Biochemist: The target is an RES domain-containing protein from Pseudomonadota.

Target sequence: MRKEKLQEYLFRFEGAVFRGHNPRWSYAPNSGEGARRNGGRFNPKGVAALYTSWSQSGAWVEAQQGFRFKAQPLTICQYDVDCDNVLDLTDETVLLNCGIKPSTLSCAWLDQVTQSQTPDSWHLSKQLISAKVNAIIVPSFARGATREMKNIVFWRWSDTPPNMVKVIDDFDELTLQCGKSIR

Starting minibinder: MKREPYGLILLAVDRKDLNKIIGEVTYPSVPELIKKIKVKDPEKFEEIVERYYEKIQAARPSELYDLKMELGEELSELAGAKIVPMIIPRRAN

Co-folded model of the target and the binder:
Amino acid sequence: MRKEKLQEYLFRFEGAVFRGHNPRWSYAPNSGEGARRNGGRFNPKGVAALYTSWSQSGAWVEAQQGFRFKAQPLTICQYDVDCDNVLDLTDETVLLNCGIKPSTLSCAWLDQVTQSQTPDSWHLSKQLISAKVNAIIVPSFARGATREMKNIVFWRWSDTPPNMVKVIDDFDELTLQCGKSIR
Amino acid sequence: MKREPYGLILLAVDRKDLNKIIGEVTYPSVPELIKKIKVKDPEKFEEIVERYYEKIQAARPSELYDLKMELGEELSELAGAKIVPMIIPRRAN
């Protein structure tokens, strides 16, 4: 990876993202604790991350991982995003010029963890975090994802600026579902 | 004073593979979904969506889960696919 080149492609992302939640336990919709504990494709264990989708249908597909025979009860939360230092890894020019292989993104990370190996995507994530990248845009690798489905994975965020990822609560009534924090 | 705090998305998925999306629309574009899936009674399907859309706009957040599930069940009875409603908040003015 070419860290100097990477800086040329960092940008500010403003928009909406989506994430599915169990409606009974939507107390901390902005929490990265599950990912910190278990690891994910783009975060080692011990590193918090918030996995979101570019679209509602992408969020649905992501939520079906492991339960493909059931329509799980889901609340799809919409988040308002204003986050700097975002890197778009769905852009082939960015991948080429930064020296990032697509196969690093798509690697069999769970199999690698199960075999006591460090996933290739964890090595990449550590390098990007060290380079002060706050979030990445990546293809969805979920089964059933279309080519257009993208995810945004945040490593640094809060519900206030400067790297804001916040549930949209335009009418105060949504606060009852989202304002119940598990502390 | 038109108060519509929520948007409504209808996702149609394969009953045998919930990862397989057949179609997706945002209310009021319901006819576009009907064209993509076989619906036994399109007029009734649209009436159900409109009725629940109005209920959703007047609902408290604690009521949204039950309304979503009821809507999905009623629509799925008329369709050749499972219909998954998604309620999302709208931004203020």
């Amino acid at each position: 990876m070419r860290k100097e080149k990477l800086q040329e492609y960092l940008f500010r992302f403003e928009g909406a993202v989506f994430r599915g939640h169990n409606p009974r336990w939507s107390y901390a919709p902005n929490s990265g604790e599950g990912a910190r504990r278990n690891g994910g494709r783009f975060n080692p264990k011990g590193v918090a991350a918030l996995y979101t989708s570019w679209s509602q249908s992408g969020a649905w597909v992501e939520a079906q991982q492991g339960f493909r025979f059931k329509a799980q009860p889901l609340t799809i939360c919409q988040y308002d995003v204003d986050c700097d230092n975002v890197l778009d890894l769905t852009d082939e020019t960015v991948l080429l010029n930064c020296g990032i292989k697509p196969s690093t993104l798509s690697c069999a990370w769970l199999d690698q963890v199960t075999q006591s190996q460090t996933p290739d995507s964890w090595h990449l994530s550590k390098q990007l975090i060290s380079a002060k990248v706050n979030a990445i845009i990546v293809p969805s690798f979920a089964r059933g994802a279309t080519r257009e489905m993208k995810n945004i994975v945040f490593w640094r965020w809060s519900d206030t600026p400067p790297n804001m990822v916040k549930v949209i609560d335009d009418f105060d009534e949504l606060t009852l579902q989202c304002g119940k924090s598990i502390r | 004073m038109k108060r519509e705090p929520y948007g409504l998305i209808l996702l149609a998925v394969d009953r045998k593979d919930l990862n397989k999306i057949i179609g997706e629309v945002t209310y009021p574009s319901v006819p576009e979904l009907i064209k993509k899936i076989k619906v036994k009674d399109p007029e009734k399907f649209e009436e159900i969506v409109e009725r629940y859309y109005e209920k959703i706009q007047a609902a408290r957040p604690s009521e949204l889960y039950d309304l979503k599930m009821e809507l999905g069940e009623e629509l799925s009875e008329l369709a050749g696919a499972k219909i998954v409603p998604m309620i999302i908040p709208r931004r203020a003015n």

Structural biologist: All structures and binding effects here are computed predictions, not laboratory measurements.

Biochemist: What happens in the first trial, with L11M and K82I in the binder?

Structural biologist: The pair is predicted to weaken binding greatly. Binder L11, in the first strand, lies against target S57 and W60, while K82, in the third, grazes target A71. The variant has no reliable placement, and neither substitution can be singled out.

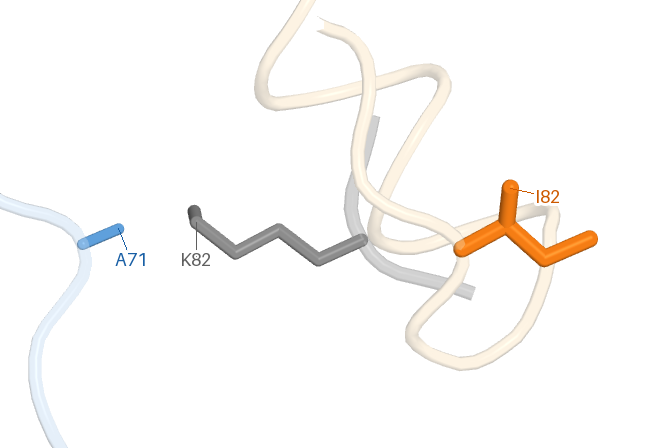
K82I overlaid on the earlier pose near target A71, with the old side chain gray, the new one orange and target residues blue. These views use one predicted model apiece and draw its polar contacts as dashes; the discussion ignores those that don't recur across predictions.

Biochemist: How about Y6I with I21Q?

Structural biologist: The modelled interaction gets weaker, and the pose becomes uncertain. Binder Y6, in the first strand, has no lasting contact, but loop residue I21 rests on target S57 and V61. Polar glutamine may suit that spot poorly, though Y6I could contribute.

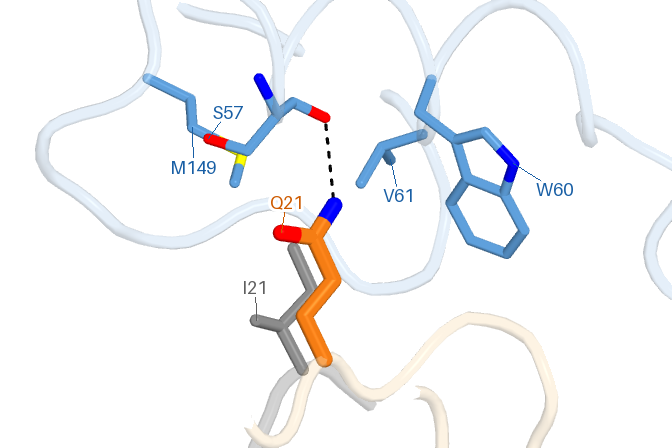
I21Q beside target S57, W60 and V61.

Biochemist: And L11Y with R91M?

Structural biologist: Predicted binding weakens sharply, with no trustworthy pose. Tyrosine adds bulk where binder L11 meets target W60, and methionine cannot keep the salt bridge from binder loop residue R91 to target D80. Either could matter.

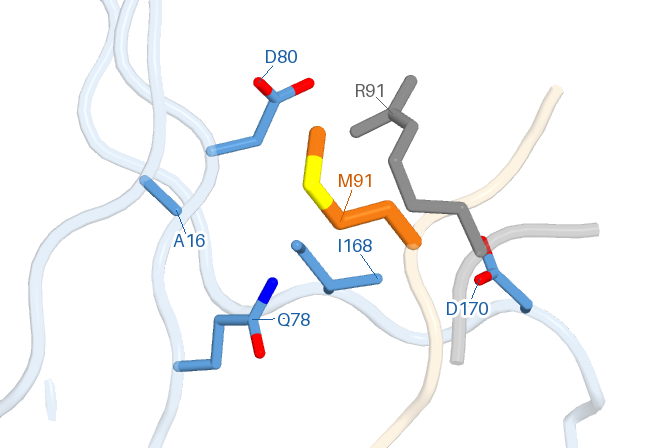
R91M overlaid on the earlier pose near target D80 and I168.

Biochemist: What does L11M do alone?

Structural biologist: The modelled interaction is about as strong as before. Methionine, also hydrophobic, keeps leucine's contacts with target S57 and W60. That points to K82I, or the combination, as the first trial's problem.

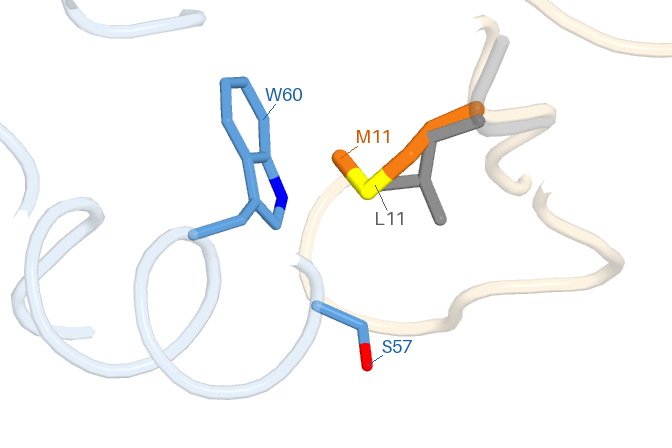
L11M beside target S57 and W60.

Biochemist: What about I9P and L18I?

Structural biologist: They are predicted to weaken binding, leaving the placement unresolved. Binder I9 touches target Q56, while loop residue L18 contacts target R68 and A71 and makes a backbone hydrogen bond to W60. Proline may disrupt the first strand, but its effect isn't isolated.

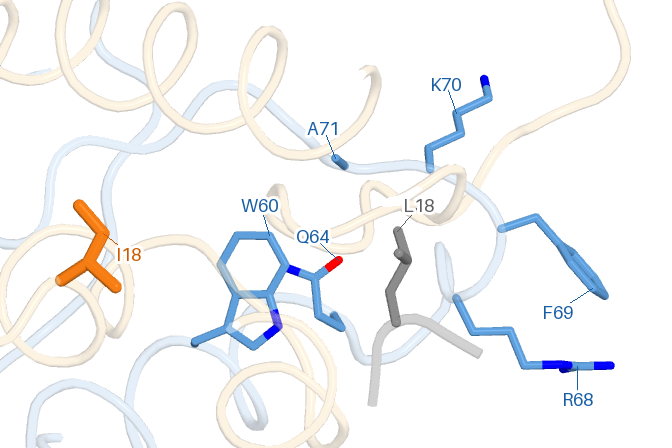
L18I overlaid on the earlier pose near target W60, R68 and A71.

Biochemist: What follows from Y65L?

Structural biologist: Predicted binding hardly changes. In the binder's third helix, tyrosine leans on target P73 and leucine on P23 instead, apparently an even trade between nonpolar rings.

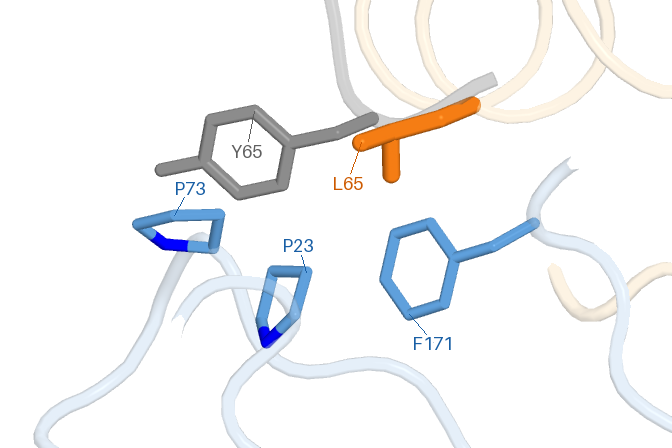
Y65L near target P23 and P73.

Biochemist: And E24R with V84I?

Structural biologist: The modelled interaction gets much weaker, without a dependable pose. Binder E24, in the second strand, hydrogen-bonds to target S57, and V84, in the third, sits against target W60. Charge reversal or added bulk could be responsible.

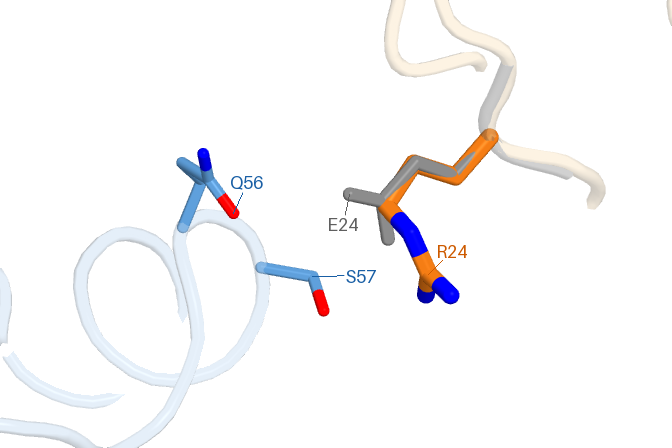
E24R overlaid on the earlier pose near target Q56 and S57.

Biochemist: How do I9L and D17T fare?

Structural biologist: Predicted strength stays about level. Binder position 9 leaves target Q56, and loop position 17 loses its salt bridge to target R143. The binder shifts, bringing its M69 and V84 onto target P73, which may compensate.

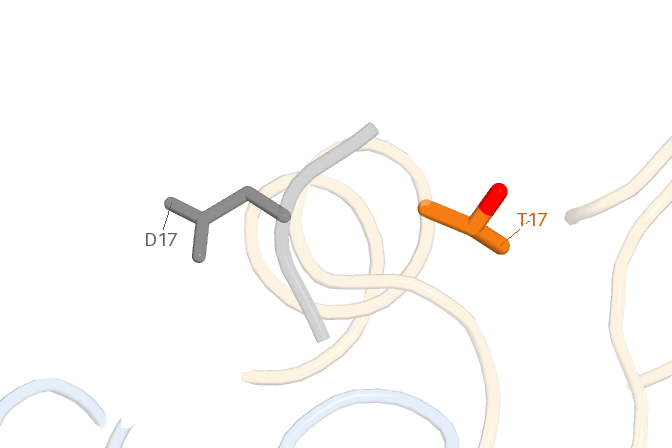
D17T, with the old binder overlaid on the new pose.

Biochemist: What about I21D?

Structural biologist: It is predicted to weaken binding severely. Binder I21's packing against target S57 and V61 gives way to an uncertain pose. Burying a charge there is probably costly, consistent with the earlier glutamine variant.

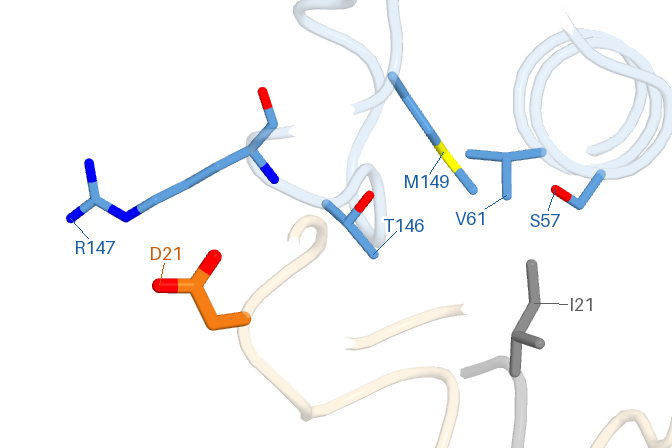
I21D overlaid on the earlier pose near target S57 and V61.

Biochemist: And P61I with Y65W, both in the third helix?

Structural biologist: The modelled interaction is essentially unchanged. Binder position 61 swaps target E173 for P23, L174 and Q177, while tryptophan keeps target P73 and adds R24. Broader contact brings no evident gain.

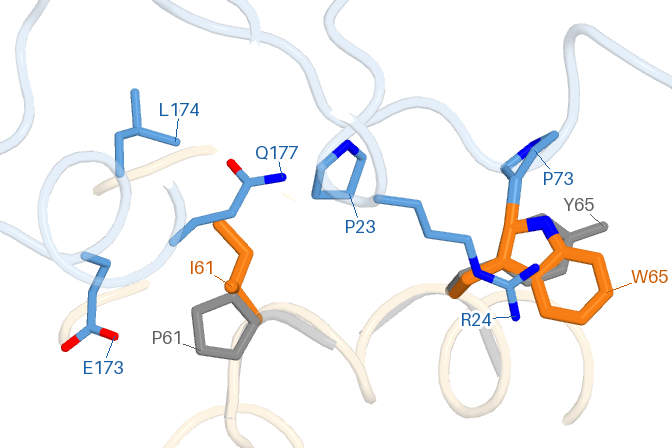
P61I and Y65W near target P23, R24, P73 and L174, with the old binder overlaid on the new pose.

Biochemist: What if L11Y comes with A92K?

Structural biologist: Binding is predicted to stay similar. Binder Y11 retains target S57 and W60 and hydrogen-bonds to the Q56 backbone. Loop residue K92 keeps alanine's hold on target D170 and adds F171, as the pose shifts. Tyrosine can evidently fit, casting suspicion on R91M earlier, unless A92K compensates here. The starting sequence remains the best design so far.

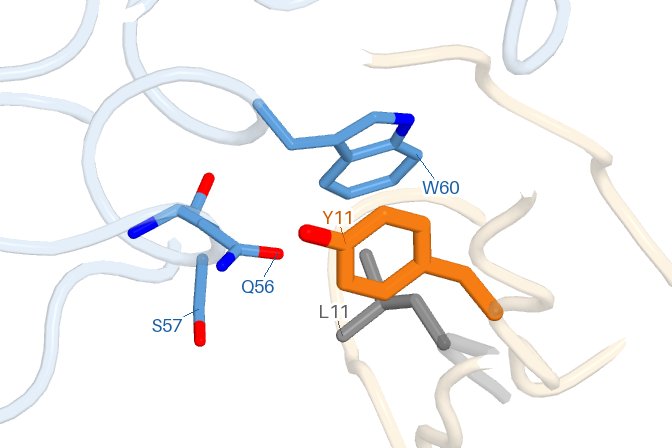
L11Y beside target Q56, S57 and W60.

Biochemist: What does L18N do?

Structural biologist: It is predicted to strengthen binding greatly and is carried forward. Asparagine only brushes target R68 and F69, giving up leucine's packing and backbone hydrogen bond, so local contacts don't explain the gain. The binder repositions: its R3, P5 and Y6 engage target E173, while its D17 loses target R143. The smaller, polar residue may permit better overall seating.

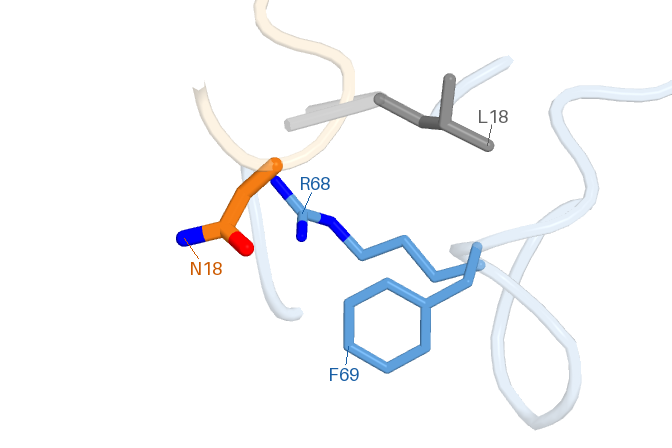
L18N near target R68 and F69, with the old binder overlaid on the new pose.

Biochemist: On that background, what about N19H and I87T?

Structural biologist: The modelled interaction gets stronger, and both are kept. Binder loop position 19 moves from target R68 and A71 to R143, and binder D17 regains its salt bridge there. Position 87, in the third strand, preserves backbone hydrogen bonds to target L74 and I76; threonine, like isoleucine, suits strands. The credit can't be divided.

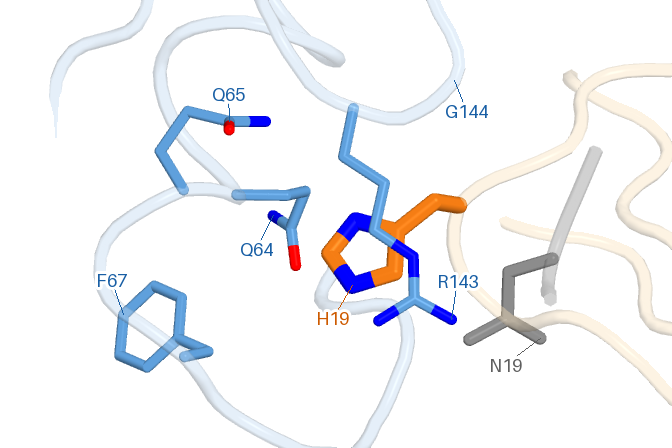
N19H near target R143 and G144, with the old binder overlaid on the new pose.

Biochemist: And T26H?

Structural biologist: Predicted binding is about equal to that of the best design so far. In the binder's second strand, histidine reaches target Q56 more fully than threonine, but binder E24 loses its hydrogen bond to Q56, perhaps cancelling the benefit.

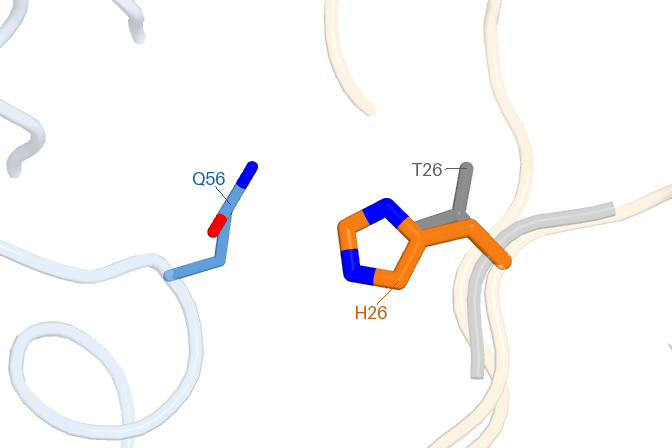
T26H beside target Q56.

Biochemist: What about E4I?

Structural biologist: It makes no appreciable difference to predicted binding. Either side chain at this binder loop position only skims target F171, so its chemistry probably matters little. Neither this nor T26H is kept.

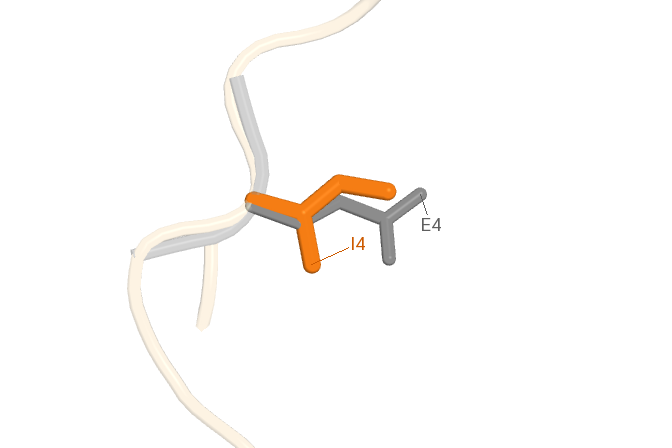
E4I in the binder.

Biochemist: How does K68M fare?

Structural biologist: It is predicted to strengthen binding and joins the best design so far. Lysine, in the binder's third helix, touches target P73 and hydrogen-bonds to the L74 backbone. Methionine gives up that bond but nestles against target P23, P73 and L74, a nonpolar patch that probably prefers an uncharged chain. Binder D66 also gains a salt bridge to target R24.

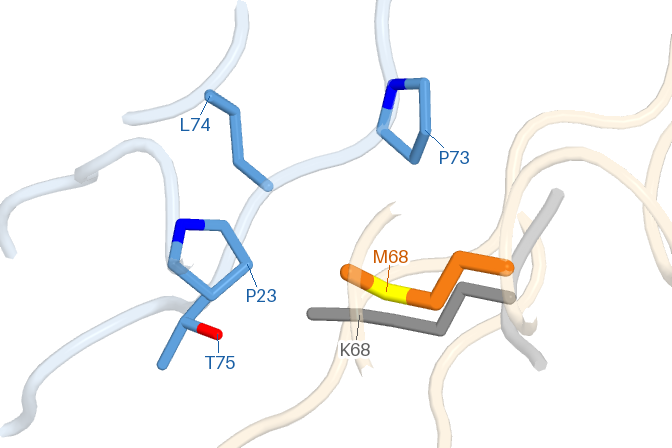
K68M beside target P23, P73 and L74.

Biochemist: And M86W?

Structural biologist: The modelled interaction becomes far weaker. In the binder's third strand, tryptophan keeps methionine's contacts with target W60 and I76, adds P73 and L74, and hydrogen-bonds to the Q72 backbone. However, binder Y6, E24 and L64 lose their links to target E173, Q56 and P23, respectively. The bulky ring may unseat the wider interface.

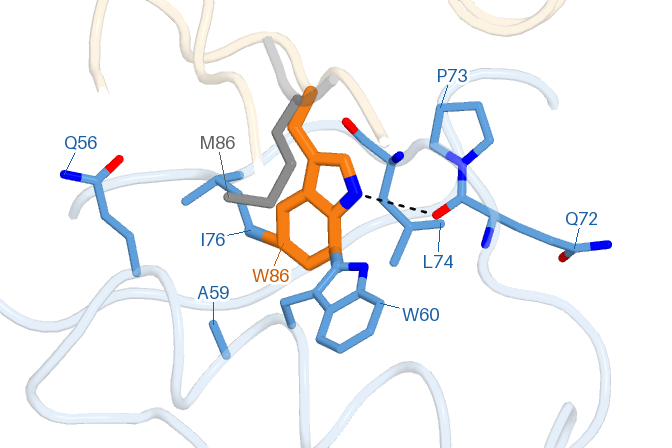
M86W among target W60, Q72, P73, L74 and I76.

Biochemist: What about L11E?

Structural biologist: A large weakening of binding is predicted. Glutamate still meets target W60, but binder E24, L64 and M68 lose contacts. Since methionine and tyrosine could be accommodated earlier, a negative charge against that aromatic ring is the likely problem.

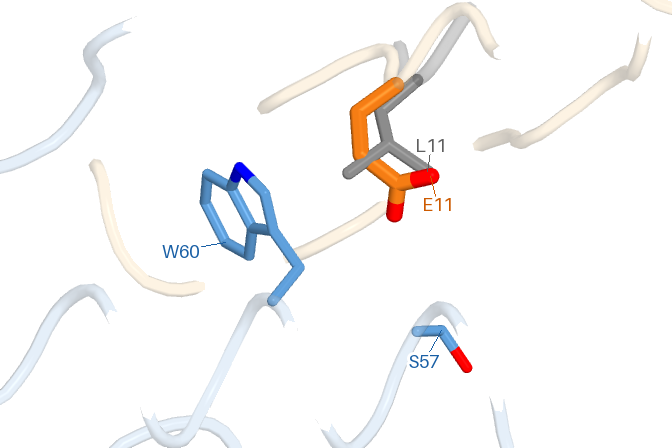
L11E beside target S57 and W60.

Biochemist: Which design comes out best overall?

Structural biologist: The one carrying L18N, N19H, I87T and K68M, with a confidently modelled interface and much stronger predicted binding than the start.

Final sequence: MKREPYGLILLAVDRKDNHKIIGEVTYPSVPELIKKIKVKDPEKFEEIVERYYEKIQAARPSELYDLMMELGEELSELAGAKIVPMTIPRRAN

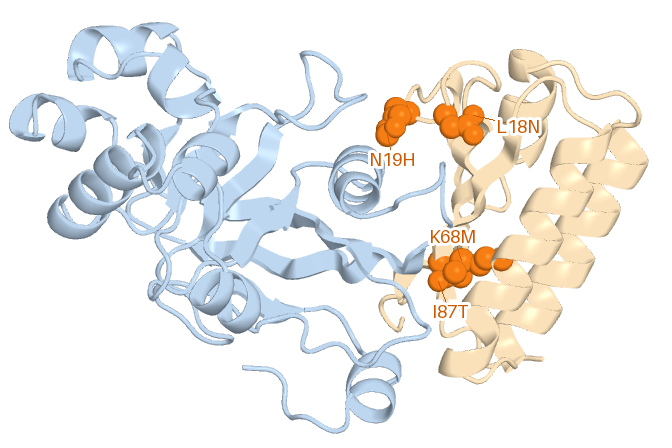
The final complex, with the target pale blue, the binder pale orange and changed side chains as orange spheres.

Biochemist: So what does this target want from a binder?

Structural biologist: The predictions favor hydrophobic side chains around target W60, from binder L11, V13, I21, V84 and M86, and methionine at binder 68 against target P23, P73 and L74. The binder's third strand pairs with the backbone of target L74 and I76, with binder T87 also hydrogen-bonding to target T75. Asparagine is preferred over leucine at binder 18, and histidine at 19 is favored together with T87.

Salt bridges surround this core, from binder R3, D17, D66 and R91 to target E173, R143, R24 and D80, respectively, though their individual worth is untested. The predictions argue against acidic residues at binder 11 or 21, tryptophan at 86, and assuming that extra contacts mean tighter binding.